# Shaping a minibinder for a Marinomonas solute-binding protein

How can one small protein suit a surface that mixes greasy side chains, charged groups and exposed backbone? Covering a hydrophobic patch usually pays, but a polar group stripped of its water needs a new partner. That is the problem posed by this site on a solute-binding protein family 3/N-terminal domain-containing protein from an unclassified Marinomonas.

Target sequence: MFSGIIFAHPLKIVGIPGAPLRYINEANDLVGIDVDIVDTIMKRLDIDYEIELLNSSTRLKKLWQDPNVDMILTYSHKAERFQYLTYAKHSHITLGWNFFVRKENLGKIHFNKIDDLAGLNVGATLGFAYTPEFWQAAEDGVFELDTVVKNELNLKKLVHGRFDTFANIREDTLYQAKVAGYLDEIAYLPTSLKEKKYYNTFVKVSNYPNLASVMVRYDEELLKMKQDGSIDRIYKKYFAYENN

Starting binder, 72 residues: GEPTDEELNAISNRALADELAKLPPSDDPQDVTFYVPKTNSYVTFTVEPADNDEPGALGGKRIIDATSRPAD

Nothing here has been measured at the bench; all structures and effects on binding are computed. Each step changes binder residues in the best design so far, the incumbent, and is compared with it.

## Aspartate 5 to glutamine, asparagine 13 to valine

Asp5, in the first helix, forms a salt bridge with the target's Arg162 but lies near its like-charged Asp146. Asn13, in the second helix, rests against the target's Leu126 and Trp135 and hydrogen-bonds to the backbone of Gly127 and Phe128. What effect on binding is predicted?

None to speak of, so the incumbent stays. Gln5 hydrogen-bonds to the target's Asp146, Lys157 and Thr147, while Val13 keeps only Trp135. Gains at one position may offset losses at the other.

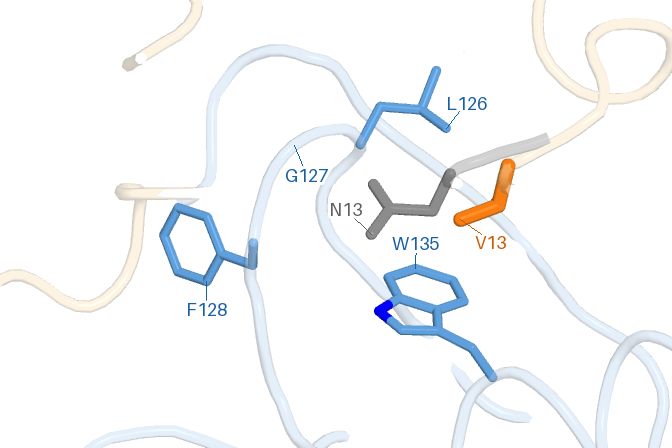
Asparagine 13 to valine near the target's Gly127, Phe128 and Trp135, with the old side chain gray, the new one orange and target residues blue. Only one of the repeated predictions is pictured each time, with dashes for its possible hydrogen bonds; the description keeps to bonds found in a majority of the models.

## Asparagine 13 to tryptophan, arginine 14 to tyrosine

Beside Asn13 and its backbone bonds, Arg14 pairs with the target's Glu139. Are these changes neutral?

No, they are predicted to be detrimental. Trp13 still reaches the target's Phe128 and Trp135 but loses Leu126 and Gly127. Tyr14 hydrogen-bonds to the target's Gln136 and leans on Glu139. The rings seem a poor trade for the original polar pairings.

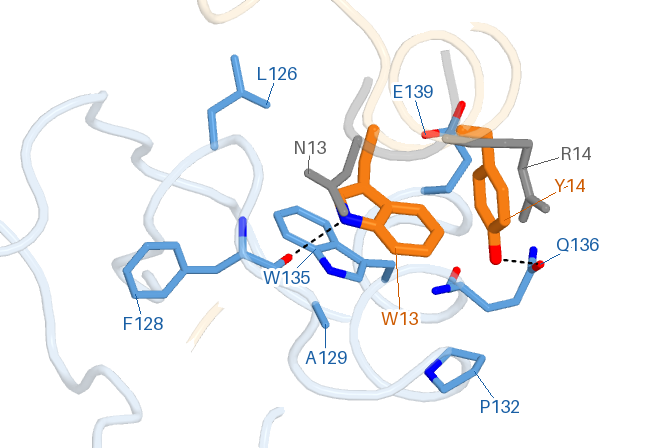
Asparagine 13 to tryptophan and arginine 14 to tyrosine beside the target's Phe128, Trp135 and Glu139.

## Aspartate 51 to asparagine, aspartate 53 to leucine

Both loop aspartates pair with the target's Arg81, and Asp53 also engages its Lys196, Ser76 and Tyr198. Does this variant outperform the incumbent?

No, it underperforms in the model. The binder shifts, with Asn51 bonding to the target's Pro17 backbone and Leu53 meeting its Leu21, Thr74 and Tyr198. Neutral side chains cannot form salt bridges, and the new packing apparently fails to compensate.

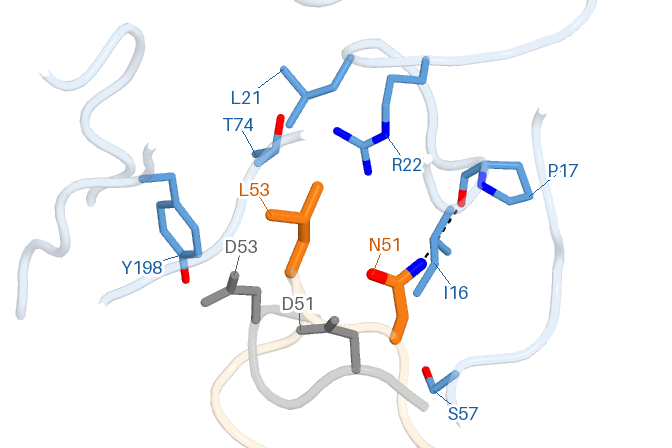
Aspartate 51 to asparagine and aspartate 53 to leucine near the target's Pro17, Leu21 and Tyr198, with the old binder laid onto the new pose.

## Serine 12 to asparagine, asparagine 13 to leucine

Ser12, in the loop just before Asn13, only brushes the target's Leu126. Is stronger binding likely?

No, predicted binding is far weaker, and the binder cannot be placed reliably. Leucine cannot make asparagine's side-chain hydrogen bonds, but neither can the tolerated valine, so size or the change at 12 may matter.

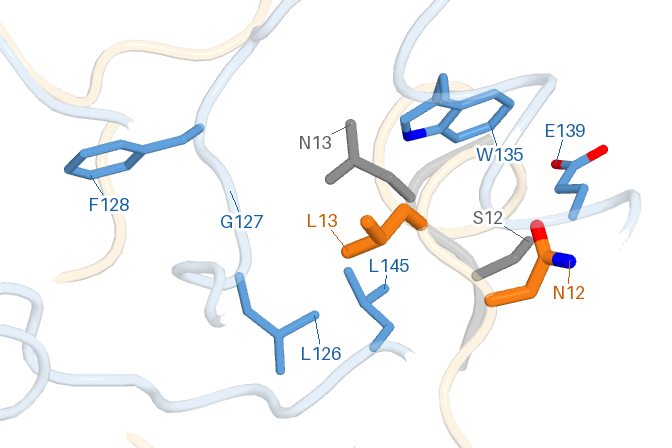
Serine 12 to asparagine and asparagine 13 to leucine near the target's Leu126 and Trp135.

## Leucine 8 to tyrosine, arginine 14 to asparagine, alanine 57 to glutamate

Leu8, in the first helix, covers the target's Val148 and Val149. Arg14 pairs with the target's Glu139, and the loop residue Ala57 grazes its Gly127. Would you expect binding to be kept, gained or lost?

It is probably kept, and the incumbent remains. Tyr8 retains the target's Val149, Asn14 hydrogen-bonds to its Glu139, and Glu57 pairs with its Lys78. Arg14's charge looks dispensable, at least in this company.

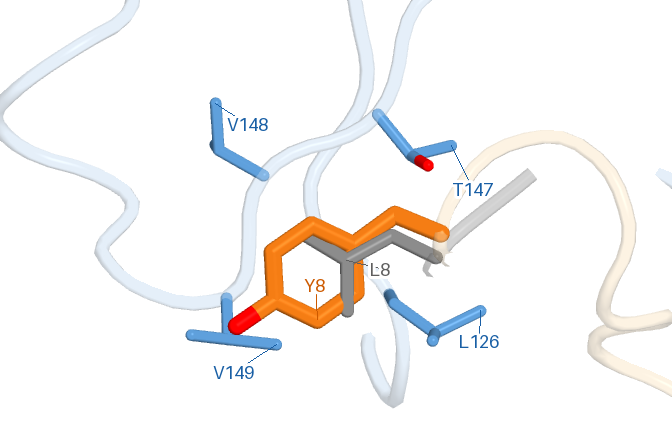
Leucine 8 to tyrosine beside the target's Thr147, Val148 and Val149.

## Asparagine 9 to histidine, alanine 50 to methionine, aspartate 53 to asparagine

Asn9 hydrogen-bonds to the target's Thr147, Ala50 skims its Ser57, and Asp53 bridges its Arg81 and Lys196. Is binding diminished?

Yes, the model expects a decline. His9 keeps a bond to the target's Thr147 backbone and Met50 adds little, but Asn53 has no lasting contact. Since asparagine nearly matches aspartate in shape, the missing charge is the leading suspect.

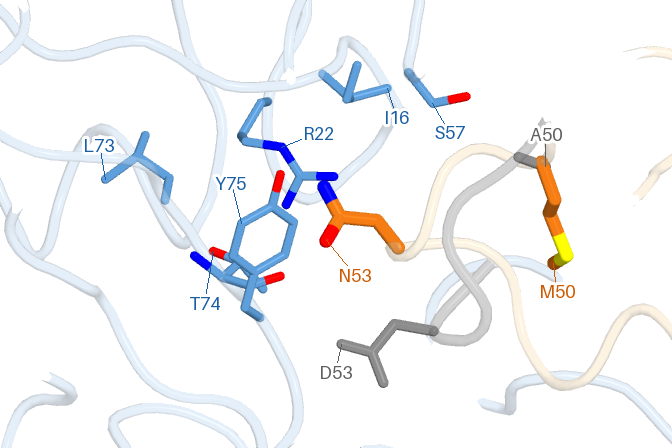
Aspartate 53 to asparagine and alanine 50 to methionine near the target's Arg22, Ser57 and Tyr75, with the old binder laid onto the new pose.

## Glutamate 54 to threonine, lysine 61 to tyrosine

Glu54, in the loop, only grazes the target's Ile16 and Ser57, and Lys61, in the third strand, has no steady partner. What verdict describes the predicted consequence?

Improvement. This variant becomes the incumbent. Thr54 hydrogen-bonds to the target's Ser57, and the binder's Asp53 and Leu58 gain packing, while Tyr61 stays unengaged. A short hydroxyl side chain may seat the loop better, though neither change is tested alone.

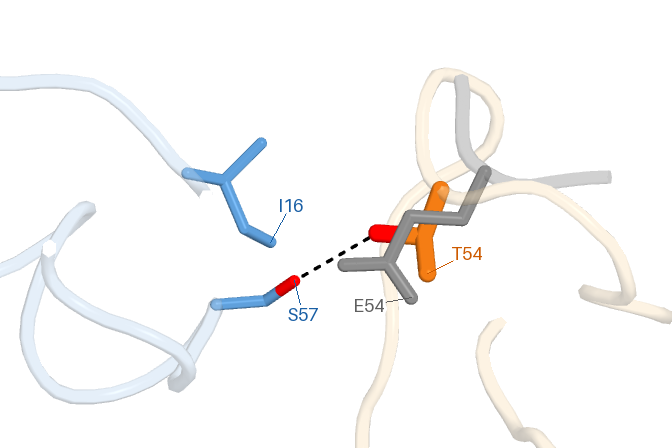
Glutamate 54 to threonine beside the target's Ile16 and Ser57.

## Aspartate 27 to serine, proline 49 to methionine, alanine 50 to lysine

Asp27 lies against the target's Thr58, which Pro49, in the second strand, just reaches. Ala50 skims the target's Ser57. Is this set neutral?

No, it is predicted to be very harmful, leaving no dependable model of the complex. Losing proline's stiffness could unsettle the loop that follows, but that is conjecture.

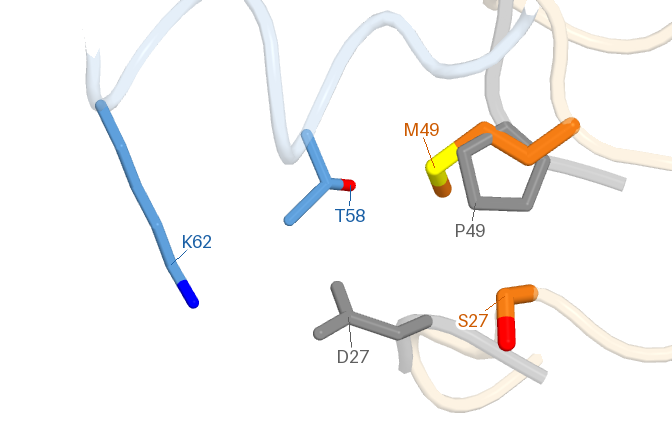
Aspartate 27 to serine and proline 49 to methionine near the target's Thr58 and Lys62.

## Serine 12 to valine, asparagine 13 to leucine, aspartate 51 to histidine

Ser12 and Asn13 sit by the target's Leu126, and Asp51 pairs with its Arg81. Does the variant beat the incumbent?

No, its predicted binding falls far short, and its placement is uncertain. Disturbing separate polar attachments at once may be too much.

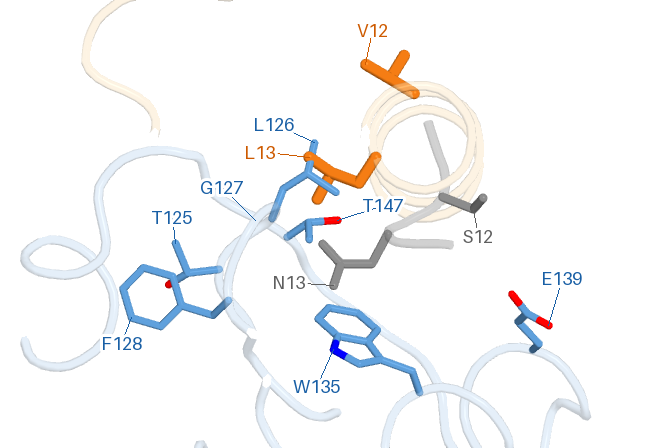
Serine 12 to valine and asparagine 13 to leucine near the target's Leu126 and Trp135, with the variant laid onto the earlier pose.

## Proline 49 to phenylalanine, alanine 66 to leucine

Pro49 lightly meets the target's Thr58, and Ala66, in the third strand, rests on its Val149. Are these changes likely to strengthen binding?

No, they probably weaken it greatly. Phe49 reaches the target's Ser57 and Leu66 keeps its Val149, but the binder's Asn9 and Ile11 lose their partners. The added bulk may push that region away.

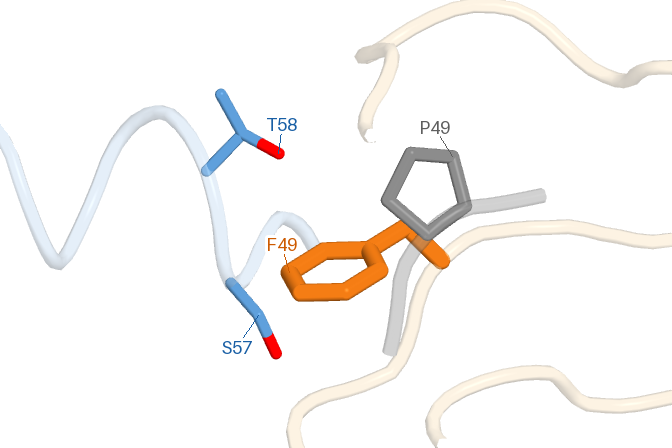
Proline 49 to phenylalanine beside the target's Ser57 and Thr58.

## Serine 12 to threonine, arginine 62 to aspartate

Ser12 makes glancing contact with the target's Leu126, as does Arg62, in the third strand, with its Asn55. Should binding hold, rise or fall?

It is expected to fall steeply. Thr12 brushes the target's Glu139 and Asp62 finds no partner. Elsewhere, the binder's Asp51 loses its salt bridge to the target's Arg81, and Asp53 its bridge to Lys196. The changed residues' own contacts do not explain this, so the effect may be indirect.

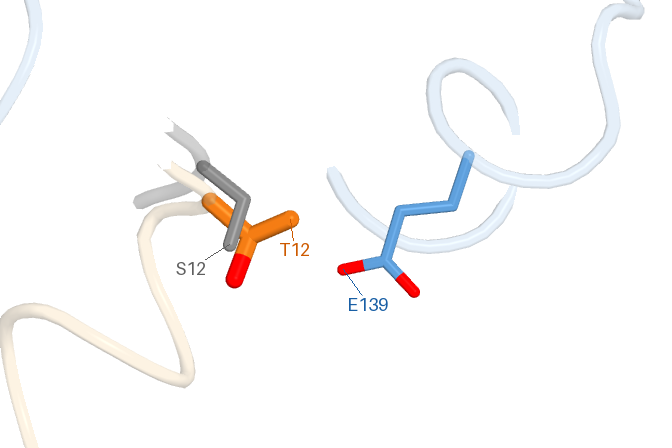
Serine 12 to threonine near the target's Glu139.

## Asparagine 40 to glycine, proline 55 to threonine, glycine 59 to proline

Pro55, in the loop, sits against the target's Ile169. Neither Asn40, in the second strand, nor Gly59, in the loop, has a steady target contact. Does binding suffer?

No, it is predicted to be greatly enhanced, and this variant becomes the incumbent. Thr55 only skims the target's Phe128 and Ile169, while Gly40 and Pro59 remain unengaged. Yet the binder's Ala50 gains a backbone bond to the target's Ser57, and Asp51 reaches its Ile16 and Tyr75. Moving proline and glycine may favor a better-fitting backbone, though no single change can claim the credit.

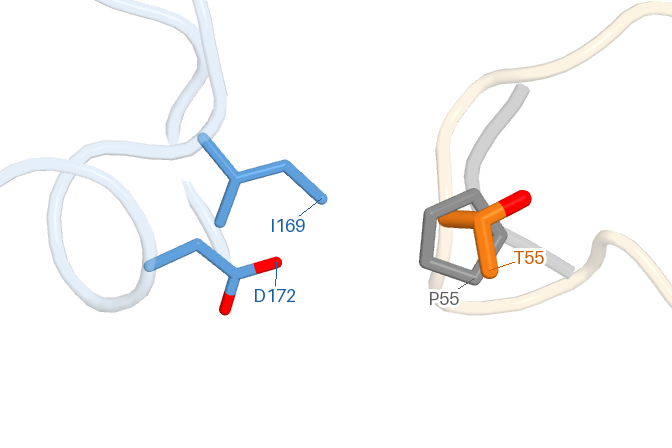
Proline 55 to threonine near the target's Ile169 and Asp172.

## Asparagine 13 to aspartate, threonine 55 to isoleucine

Asn13 still bonds to the target's Gly127 and Phe128 backbone, and Thr55 lies loosely by its Phe128 and Ile169. What happens to predicted binding?

Decline, and a large one, with no trustworthy placement. Aspartate lacks asparagine's hydrogen-bond donor and brings charge to a largely uncharged patch, though Ile55 may share the blame.

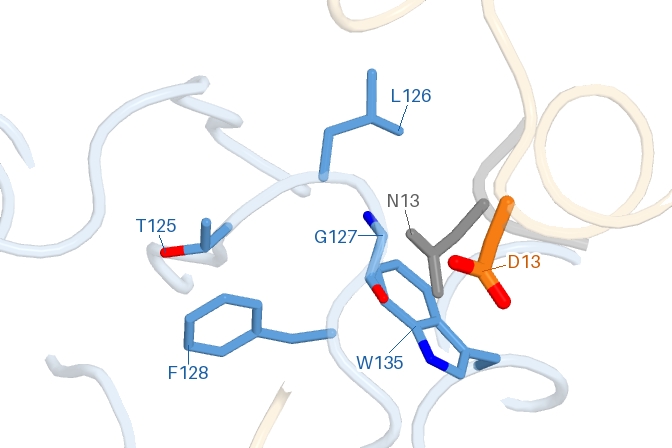
Asparagine 13 to aspartate beside the target's Gly127, Phe128 and Trp135.

## Isoleucine 11 to phenylalanine, proline 49 to arginine, aspartate 53 to tryptophan

Ile11 rests on the target's Leu126, Pro49's backbone now bonds to its Ser57, and Asp53 engages its Ser76, Arg81, Lys196 and Tyr198. Is the combination neutral?

No, the model finds it strongly detrimental. Phe11 keeps its partner, but Arg49 has none. Trp53 spreads over the target's Trp97, Lys196 and Tyr198, where broad packing seems no substitute for salt bridges and hydrogen bonds.

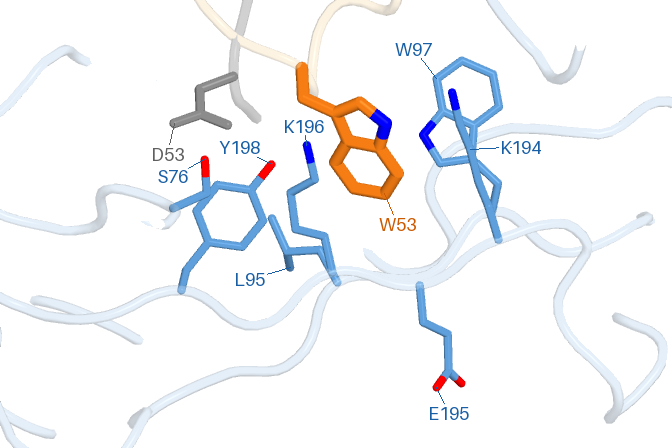
Aspartate 53 to tryptophan among the target's Ser76, Trp97, Lys196 and Tyr198.

## Leucine 8 to isoleucine, aspartate 53 to tryptophan, alanine 66 to phenylalanine

Leu8 and Ala66 both meet the target's Val149, while Asp53 holds its Arg81 and Lys196. Does this variant outperform the incumbent?

No, it is computed to bind far less well. Ile8 and Phe66 keep the target's Val149, but the binder's Asn9 loses a bond to Thr147. Trp53 again trades polar pairing for packing, plausibly a cost shared with the previous step.

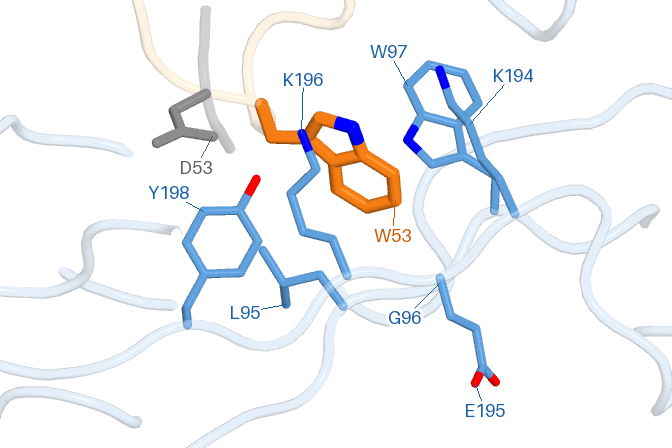
Aspartate 53 to tryptophan against the target's Leu95, Trp97 and Tyr198.

## Leucine 16 to tyrosine, aspartate 27 to phenylalanine, alanine 57 to methionine

Leu16, in the second helix, covers the target's Leu126. Asp27 now hydrogen-bonds to the target's Thr58, and Ala57 meets its Phe128. Is a gain in binding likely?

No, binding probably weakens. Tyr16 and Met57 both extend to the target's Gly127, and Phe27 swaps a hydrogen bond for packing. The binder's Leu58 loses the target's Phe128, which suggests crowding.

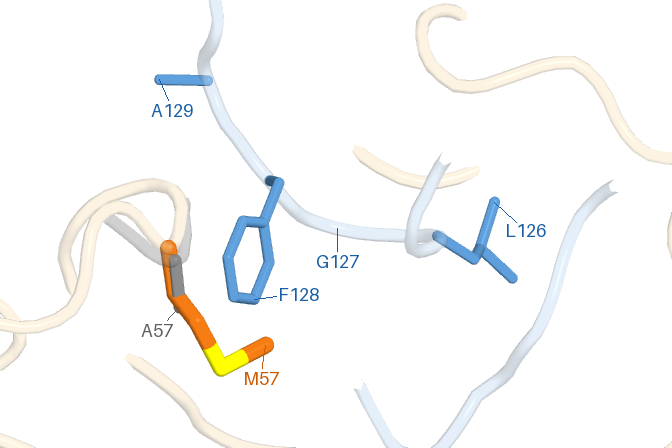
Alanine 57 to methionine beside the target's Gly127 and Phe128.

## What this target wants from a binder

The best design carries glutamate 54 to threonine, lysine 61 to tyrosine, asparagine 40 to glycine, proline 55 to threonine and glycine 59 to proline. It is predicted to bind far better than the start, with a confidently modelled interface.

Final binder: GEPTDEELNAISNRALADELAKLPPSDDPQDVTFYVPKTGSYVTFTVEPADNDTTGALPGYRIIDATSRPAD

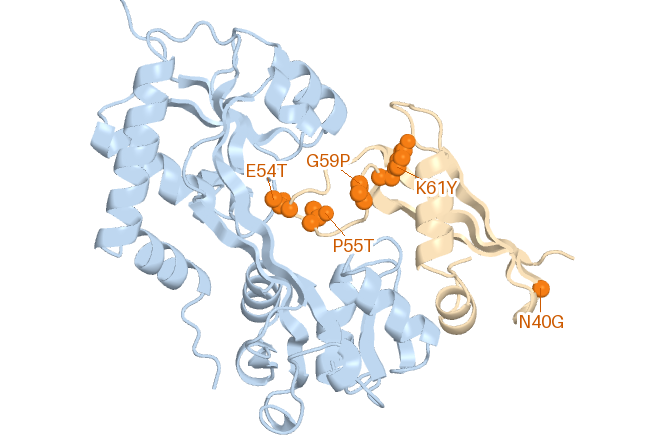
The final complex, with the target pale blue, the binder pale orange and the side chains that differ from the start as orange spheres.

The predictions favor acidic side chains at binder positions 51 and 53, facing the target's Arg81 and, for 53, Lys196. They favor small polar partners elsewhere: Asn9 for the target's Thr147, Asn13 for its Gly127 and Phe128 backbone, and Thr54, which ends up bonding to its Arg22. Hydrophobic cover comes from the binder's Ile11, Leu16 and Phe45 on the target's Leu126, from Leu8, Ile63 and Ala66 on its Val149, and from Ala57 and Leu58 on its Phe128.

The predictions discourage removing the charge at 53, replacing Ser12 or Pro49, and enlarging Ala66, although each was tried only alongside other changes. Extra bulk generally fares poorly. What they favor is keeping the polar anchors and adjusting the loop from 54 to 59 that lies alongside them.